The target was peptide methionine sulfoxide reductase MsrB.

Target sequence: MLTWKDIINFSVNGNLKPDKCIEKSEAEWQSQLTPEQYRITRLKGTERPHSGDMCTSHEAGIYSCICCGTLLFDSTIKFSSGTGWPSFTQPIKENAVKYEKDSSLGMIRVEIMCNTCDSHLGHVFPDGPEPSGLRYCVNSESLQLEKK

Starting antibody Fv, numbered sequentially along each chain: VH: DVQLQESGPSLVKPSQTLSLTCSVTGDLILVPEWSWIRKFPGNRLEYMGFVFFGEFTVYNPSLKSRISITRDTSKNQYYLDLNSVTTEDTATYYCANFMGGYWGQGTLVTVSA VL: DIVLTQSPATLSVTPGNSVSLSCRASQSVSNSLHWYQQKSHESPRLLIKYASSRLSGIPSRFSGSGSGTDFTLSINSVETEDFGMYFCQQIYRQHKTFGGGTKLEIK

All structures and effects on binding were predicted by computer, not measured.

## Variant 1: CDR-H3 and CDR-L2

Heavy Phe98Leu + light Tyr50Pro + light Ser53Thr scored below the starting design, which remained the incumbent. Heavy Phe98 had rested on target Gly82 and Thr83, light Tyr50 had covered target Phe79, Gly128 and Pro129, and light Ser53 had hydrogen-bonded to the target's Glu130 backbone. The variant could not be placed reliably, so the missing rings were only a possible cause.

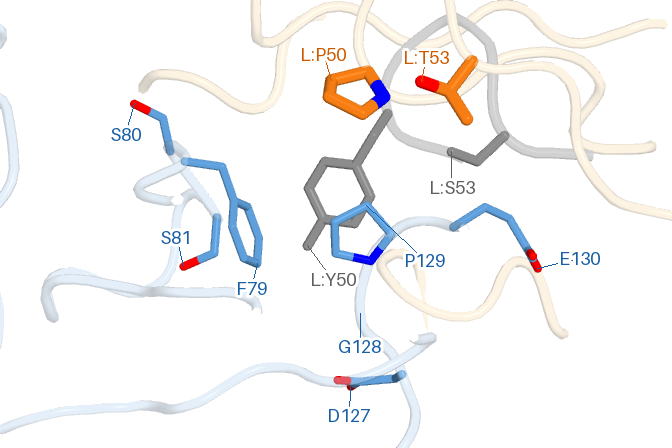
Light Tyr50Pro + Ser53Thr near target Phe79, Pro129 and Glu130, with old side chains gray, new ones orange and target residues blue. Dashes in these pictures mark polar contacts in a single prediction; some don't hold up in repeat predictions, and the text doesn't count them.

## Variant 2: CDR-H1 and CDR-H2

Heavy Glu33Leu + Phe53Tyr + Glu55Arg scored far below the incumbent. Heavy Glu33 had formed a salt bridge with target Arg135, heavy Phe53 had lain against target Trp85, Met107 and Arg109, and heavy Glu55 had grazed target Leu105. No dependable pose emerged. Leucine could not preserve the bridge, but the other mutations may also have contributed.

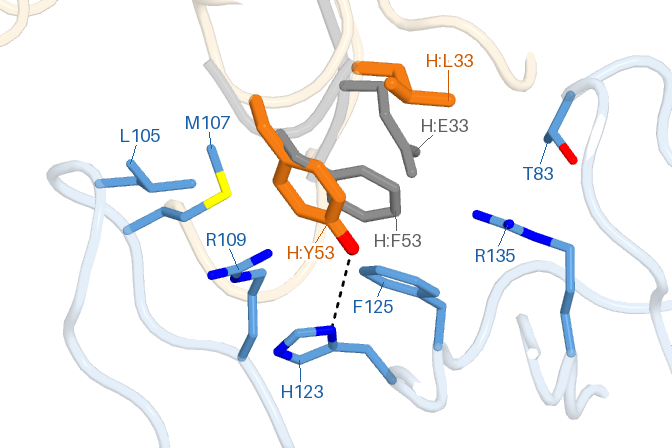
Heavy Phe53Tyr + Glu33Leu beside target Met107, Arg109 and Arg135.

## Variant 3: heavy 30

With heavy Leu30Pro, the design scored about level with the incumbent, and leucine stayed. Either residue at this CDR-H1 position touched target Pro126. Gains elsewhere, including heavy Val31 against target Asp127, may have offset heavy Ile29 leaving target Trp4, Ile108 and Arg109.

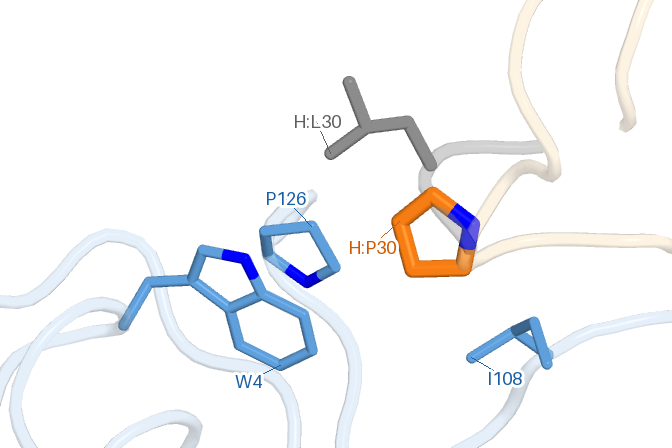
Heavy Leu30Pro with target Trp4, Ile108 and Pro126.

## Variant 4: heavy 32

Heavy Pro32Gly scored far below the incumbent. The proline had sat against target Phe125, whereas the variant's placement was uncertain. Glycine removed a nonpolar ring and probably loosened CDR-H1 as well.

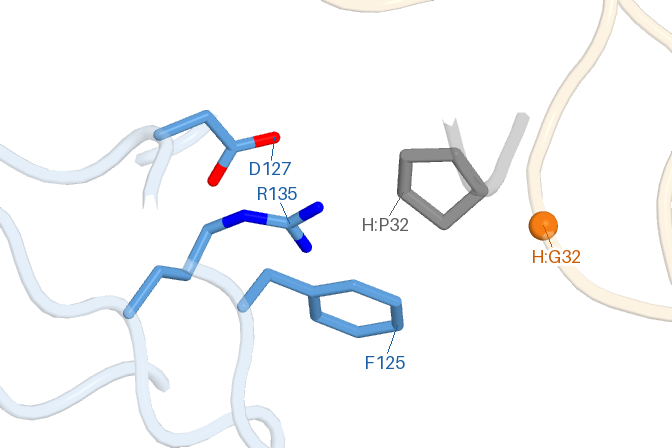
Heavy Pro32Gly near target Phe125, Asp127 and Arg135.

## Variant 5: light 32

The single mutation light Ser32Asn scored far below the incumbent. This CDR-L1 serine had hydrogen-bonded to the backbone of target Ser80. Asparagine's larger amide may not have fitted where the hydroxyl did, although there was no trustworthy pose to check.

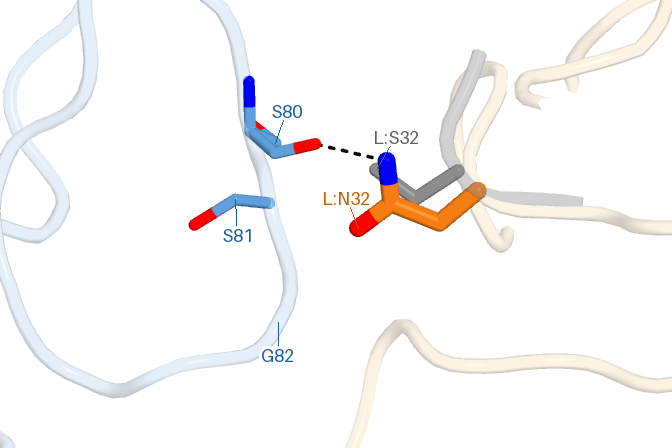
Light Ser32Asn beside target Ser80, Ser81 and Gly82.

## Variant 6: heavy 33

On its own, heavy Glu33Leu scored below the incumbent. The complex was not confidently modelled, but removing the carboxylate paired with target Arg135 was the likely cost. The steeper fall of variant 2 suggested that its other mutations had added harm.

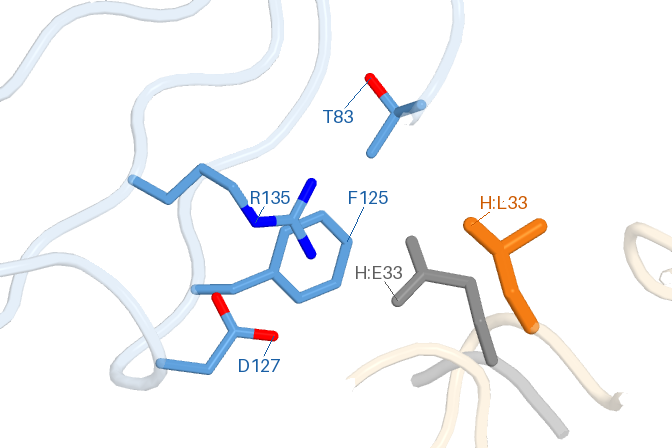
Heavy Glu33Leu near target Phe125, Asp127 and Arg135.

## Variant 7: heavy 53

Heavy Phe53Arg scored above the incumbent and replaced it. In CDR-H2, phenylalanine had contacted target Trp85, Met107 and Arg109. Arginine kept target Trp85, reached Thr46, and hydrogen-bonded to Asn139 and the Cys137 backbone. The site apparently suited a long side chain that could pack along its stem and donate hydrogen bonds at its tip, even at the price of some packing elsewhere.

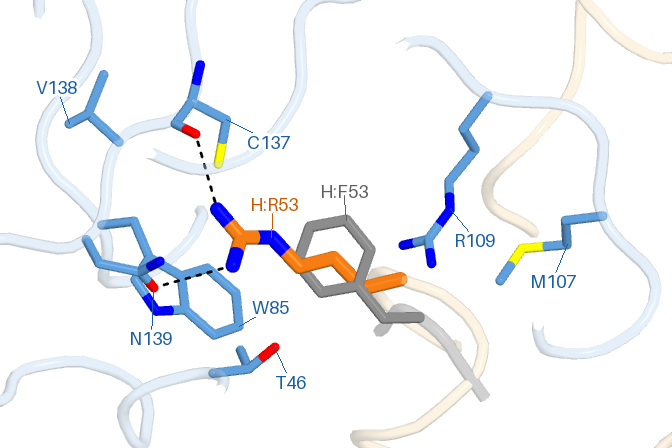
Heavy Phe53Arg among target Thr46, Trp85, Cys137 and Asn139.

## Variant 8: the light-chain loops

Light Ser30Tyr + Arg54His + Tyr92Phe scored above the incumbent, and all were carried forward. Light Tyr30 reached target His58, where serine had lacked a steady partner. Light His54 turned a glancing contact with target Glu130 into packing and a hydrogen bond from its own backbone. Light Phe92 kept target Ser80 and added Thr56. The wider footprint plausibly outweighed heavy Arg53 losing target Trp85 and Asn139, though no mutation could be credited alone.

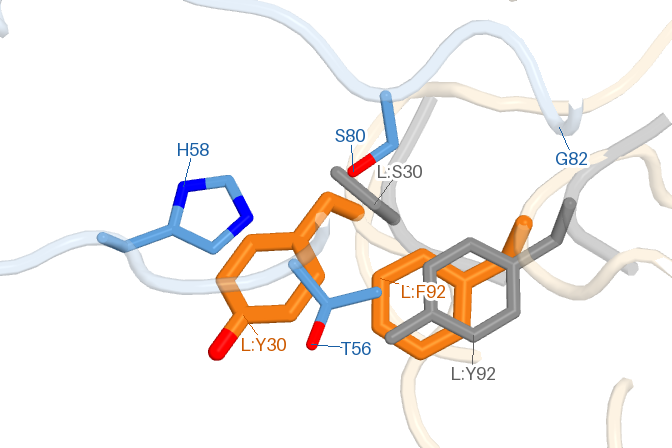
Light Tyr92Phe + Ser30Tyr with target Thr56, His58 and Ser80.

## Variant 9: heavy 30 revisited

In the new background, heavy Leu30Pro scored roughly even with the incumbent and was not kept. Leucine by now only brushed target Pro126, while proline lay against both Phe125 and Pro126. The extra contact brought no evident benefit.

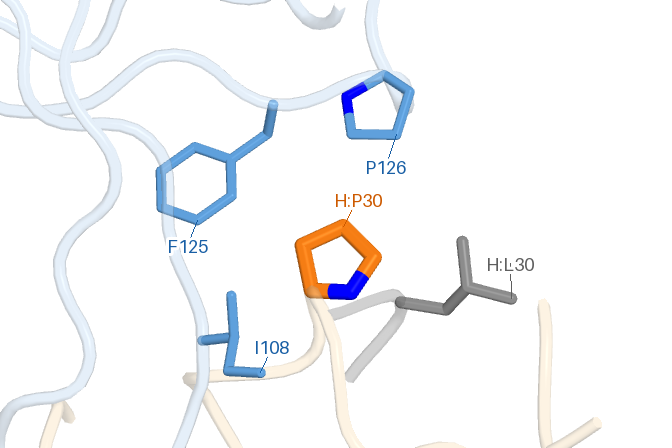
Heavy Leu30Pro beside target Ile108, Phe125 and Pro126.

## Variant 10: acids and amides

The combination heavy Glu33Gln + light Ser53Asp + light Gln94Asn scored far below the incumbent. With no reliable pose, several explanations stayed open. Heavy Gln33 lacked the charge to pair with target Arg135, light Asp53 put an acid near target Glu130, and the shorter light Asn94 may have missed glutamine's hydrogen bond to the target's Thr83 backbone.

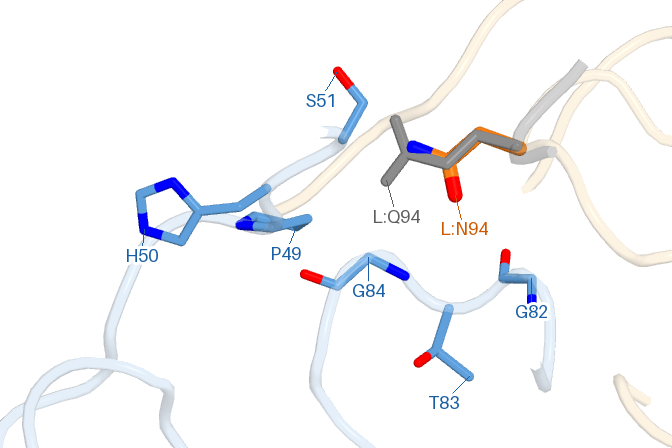
Light Gln94Asn, laid onto the earlier design's pose, near target His50 and Thr83.

## Variant 11: CDR-H2 and CDR-L2

Heavy Phe52Val + light Tyr50Trp + light Ser53Glu scored below the incumbent. Heavy Val52 retained target Trp85 but not Thr83, and light Trp50 traded target Gly128 for Ser80. Light Glu53 kept serine's contacts but brought a negative charge close to target Glu130. Light Lys49 and His54 also lost hydrogen bonds to target Gly128 and Glu130, suggesting a poorer fit along that loop.

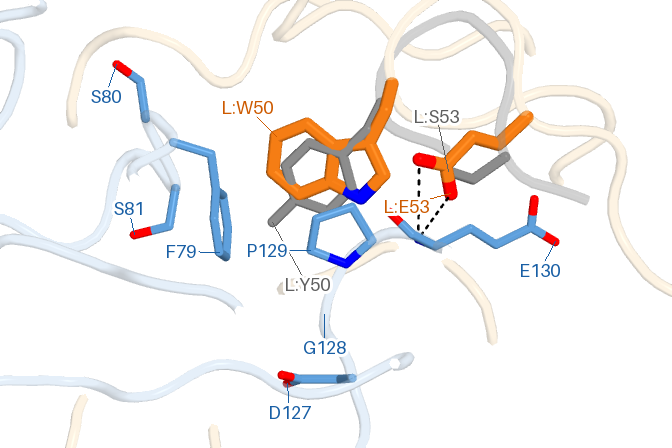
Light Tyr50Trp + Ser53Glu with target Phe79, Gly128, Pro129 and Glu130.

## Variant 12: CDR-H2, CDR-L1 and CDR-L3

Together, heavy Phe52Pro + light Tyr30Asp + light Ile91Asn scored above the incumbent and took its place. Light Asp30 replaced ring packing on target His58 with hydrogen bonds to His58 and Ser80, both plausible donors for a carboxylate. Heavy Pro52 held target Trp85 while heavy Phe50 took over the contact with target Thr83. Light Asn91 gave up packing on target Ser81 but preserved the main-chain bond to Gly82. Their separate contributions were unresolved.

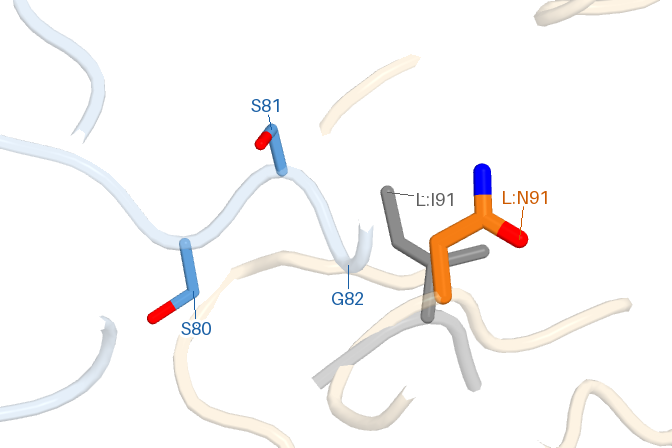
Light Ile91Asn beside target Ser80, Ser81 and Gly82.

## Variant 13: CDR-H1, CDR-H2 and CDR-L1

Heavy Pro32Ala + heavy Gly54Lys + light Asp30Asn scored far below the incumbent. Heavy Ala32 still met target Arg109 and Phe125, but without proline's rigidity. Heavy Lys54 reached target Leu105, while its neighbours lost hydrogen bonds to target Arg109 and Thr46. Light Asn30 only skimmed target His58 and Ser80. Altered loop shapes and lost bonds could both have mattered.

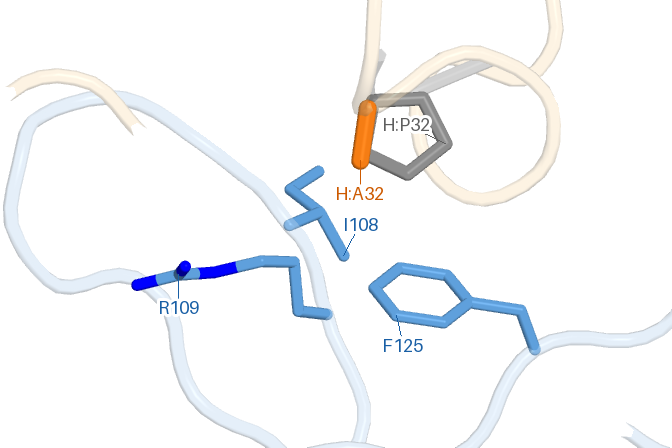
Heavy Pro32Ala near target Ile108, Arg109 and Phe125.

## Variant 14: light 50

The variant carrying light Tyr50Glu scored far below the incumbent. Glutamate still touched target Phe79 and Pro129 but lost Gly128. Farther away, heavy Glu55 lost its salt bridge to target Arg109, and light Asp30 its bond to target Ser80. A flexible acid was probably a poor substitute for a broad ring on this largely nonpolar patch.

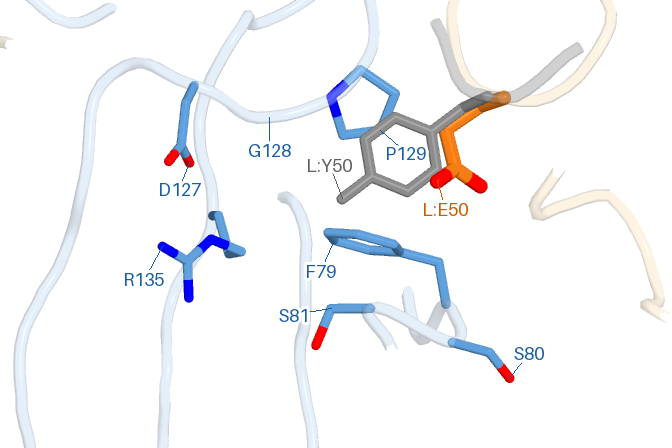
Light Tyr50Glu with target Phe79, Gly128 and Pro129.

## Variant 15: CDR-H1, CDR-H3 and CDR-L1

Heavy Ile29Asn + heavy Phe98Tyr + light Ser32Gln scored far below the incumbent. Heavy Ile29 had nestled against target Trp4 and Ile108, and heavy Phe98 against target Thr83 and Arg135. Both became more polar, while the serine bonded to target Ser80 again gave way to a larger amide. No convincing pose was available to separate these effects.

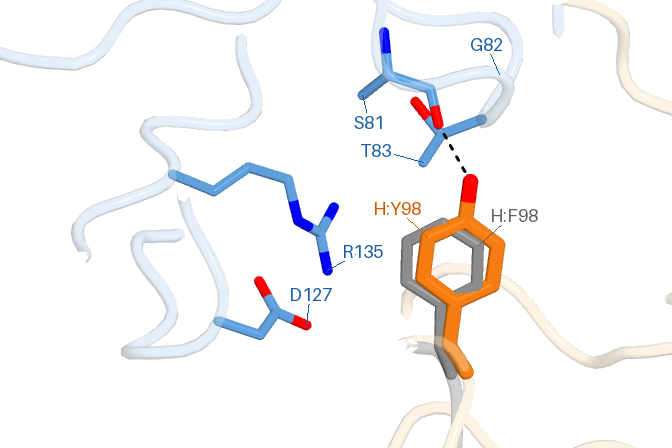
Heavy Phe98Tyr near target Gly82, Thr83 and Arg135.

## Variant 16: heavy 52, light 49 and light 53

With heavy Pro52Tyr + light Lys49Gln + light Ser53Arg, the design scored far below the incumbent. Heavy Tyr52 kept target Trp85 and added Thr83 and a bond to the Gly82 backbone, but other heavy-chain packing disappeared. Light Gln49, in the framework, and light Arg53 lost the bonds to the target backbone at Gly128 and Glu130, respectively. These losses may have outweighed the gains.

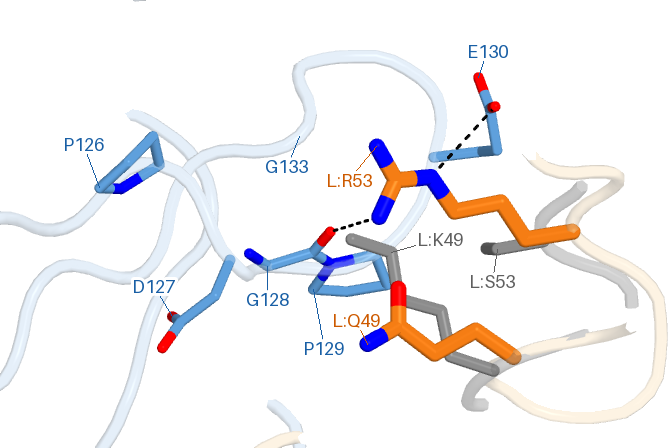
Light Ser53Arg + Lys49Gln beside target Asp127, Gly128 and Glu130.

## Variant 17: CDR-H3, CDR-L1 and CDR-L2

Heavy Phe98Ile + light Asp30Ser + light Tyr50Arg scored far below the incumbent. The mutations removed the rings facing target Thr83 and Phe79, along with the carboxylate bonded to target His58 and Ser80. The result agreed with the earlier losses at light 50, but the pose was too uncertain to assign a cause.

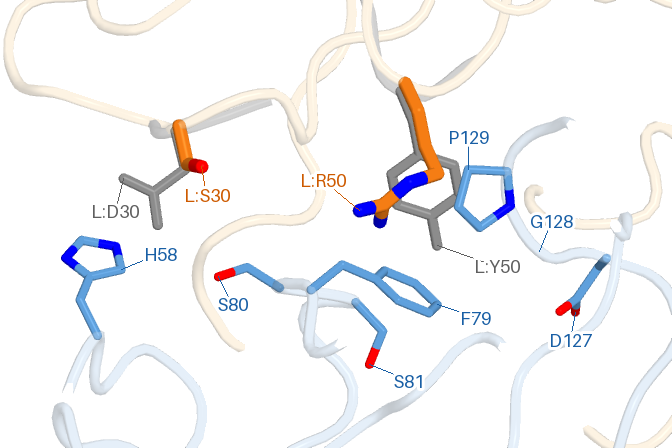
Light Tyr50Arg + Asp30Ser, laid onto the earlier design's pose, near target His58, Phe79 and Pro129.

## The resulting design

The best design was variant 12, which scored far above the start, with a moderately confident predicted interface. Relative to the start, it carried heavy Phe52Pro + Phe53Arg and light Ser30Asp + Arg54His + Ile91Asn + Tyr92Phe.

Final sequence: VH: DVQLQESGPSLVKPSQTLSLTCSVTGDLILVPEWSWIRKFPGNRLEYMGFVPRGEFTVYNPSLKSRISITRDTSKNQYYLDLNSVTTEDTATYYCANFMGGYWGQGTLVTVSA VL: DIVLTQSPATLSVTPGNSVSLSCRASQSVDNSLHWYQQKSHESPRLLIKYASSHLSGIPSRFSGSGSGTDFTLSINSVETEDFGMYFCQQNFRQHKTFGGGTKLEIK

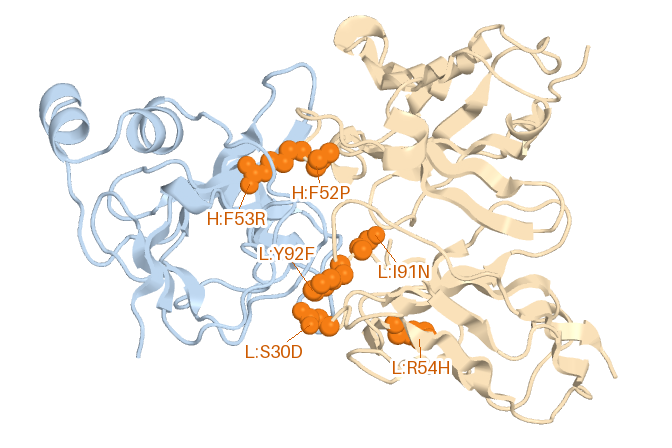
The final complex, with the target pale blue, the binder pale orange and side chains that differ from the start as orange spheres.

On the heavy chain, the predictions favored arginine at 53, the only gain isolated by a single mutation, offering packing and hydrogen bonds around target Thr46, Trp85, Cys137 and Asn139. They also favored a rigid proline at heavy 32 against target Phe125 and glutamate at heavy 33 opposite target Arg135. On the light chain, they favored a small hydroxyl at 32 for the target's Ser80 backbone and tyrosine at 50 over target Phe79 and Pro129.

Support was less direct for light Asp30 beside target His58, heavy Phe98 on target Thr83, and light Lys49 and Ser53 bonded to the target backbone, because these changed only in combinations. Heavy 30 accepted leucine or proline. The predictions argued against glycine at heavy 32, neutralizing heavy 33, enlarging light 32, replacing light Tyr50 and, more tentatively, placing an acid next to target Glu130.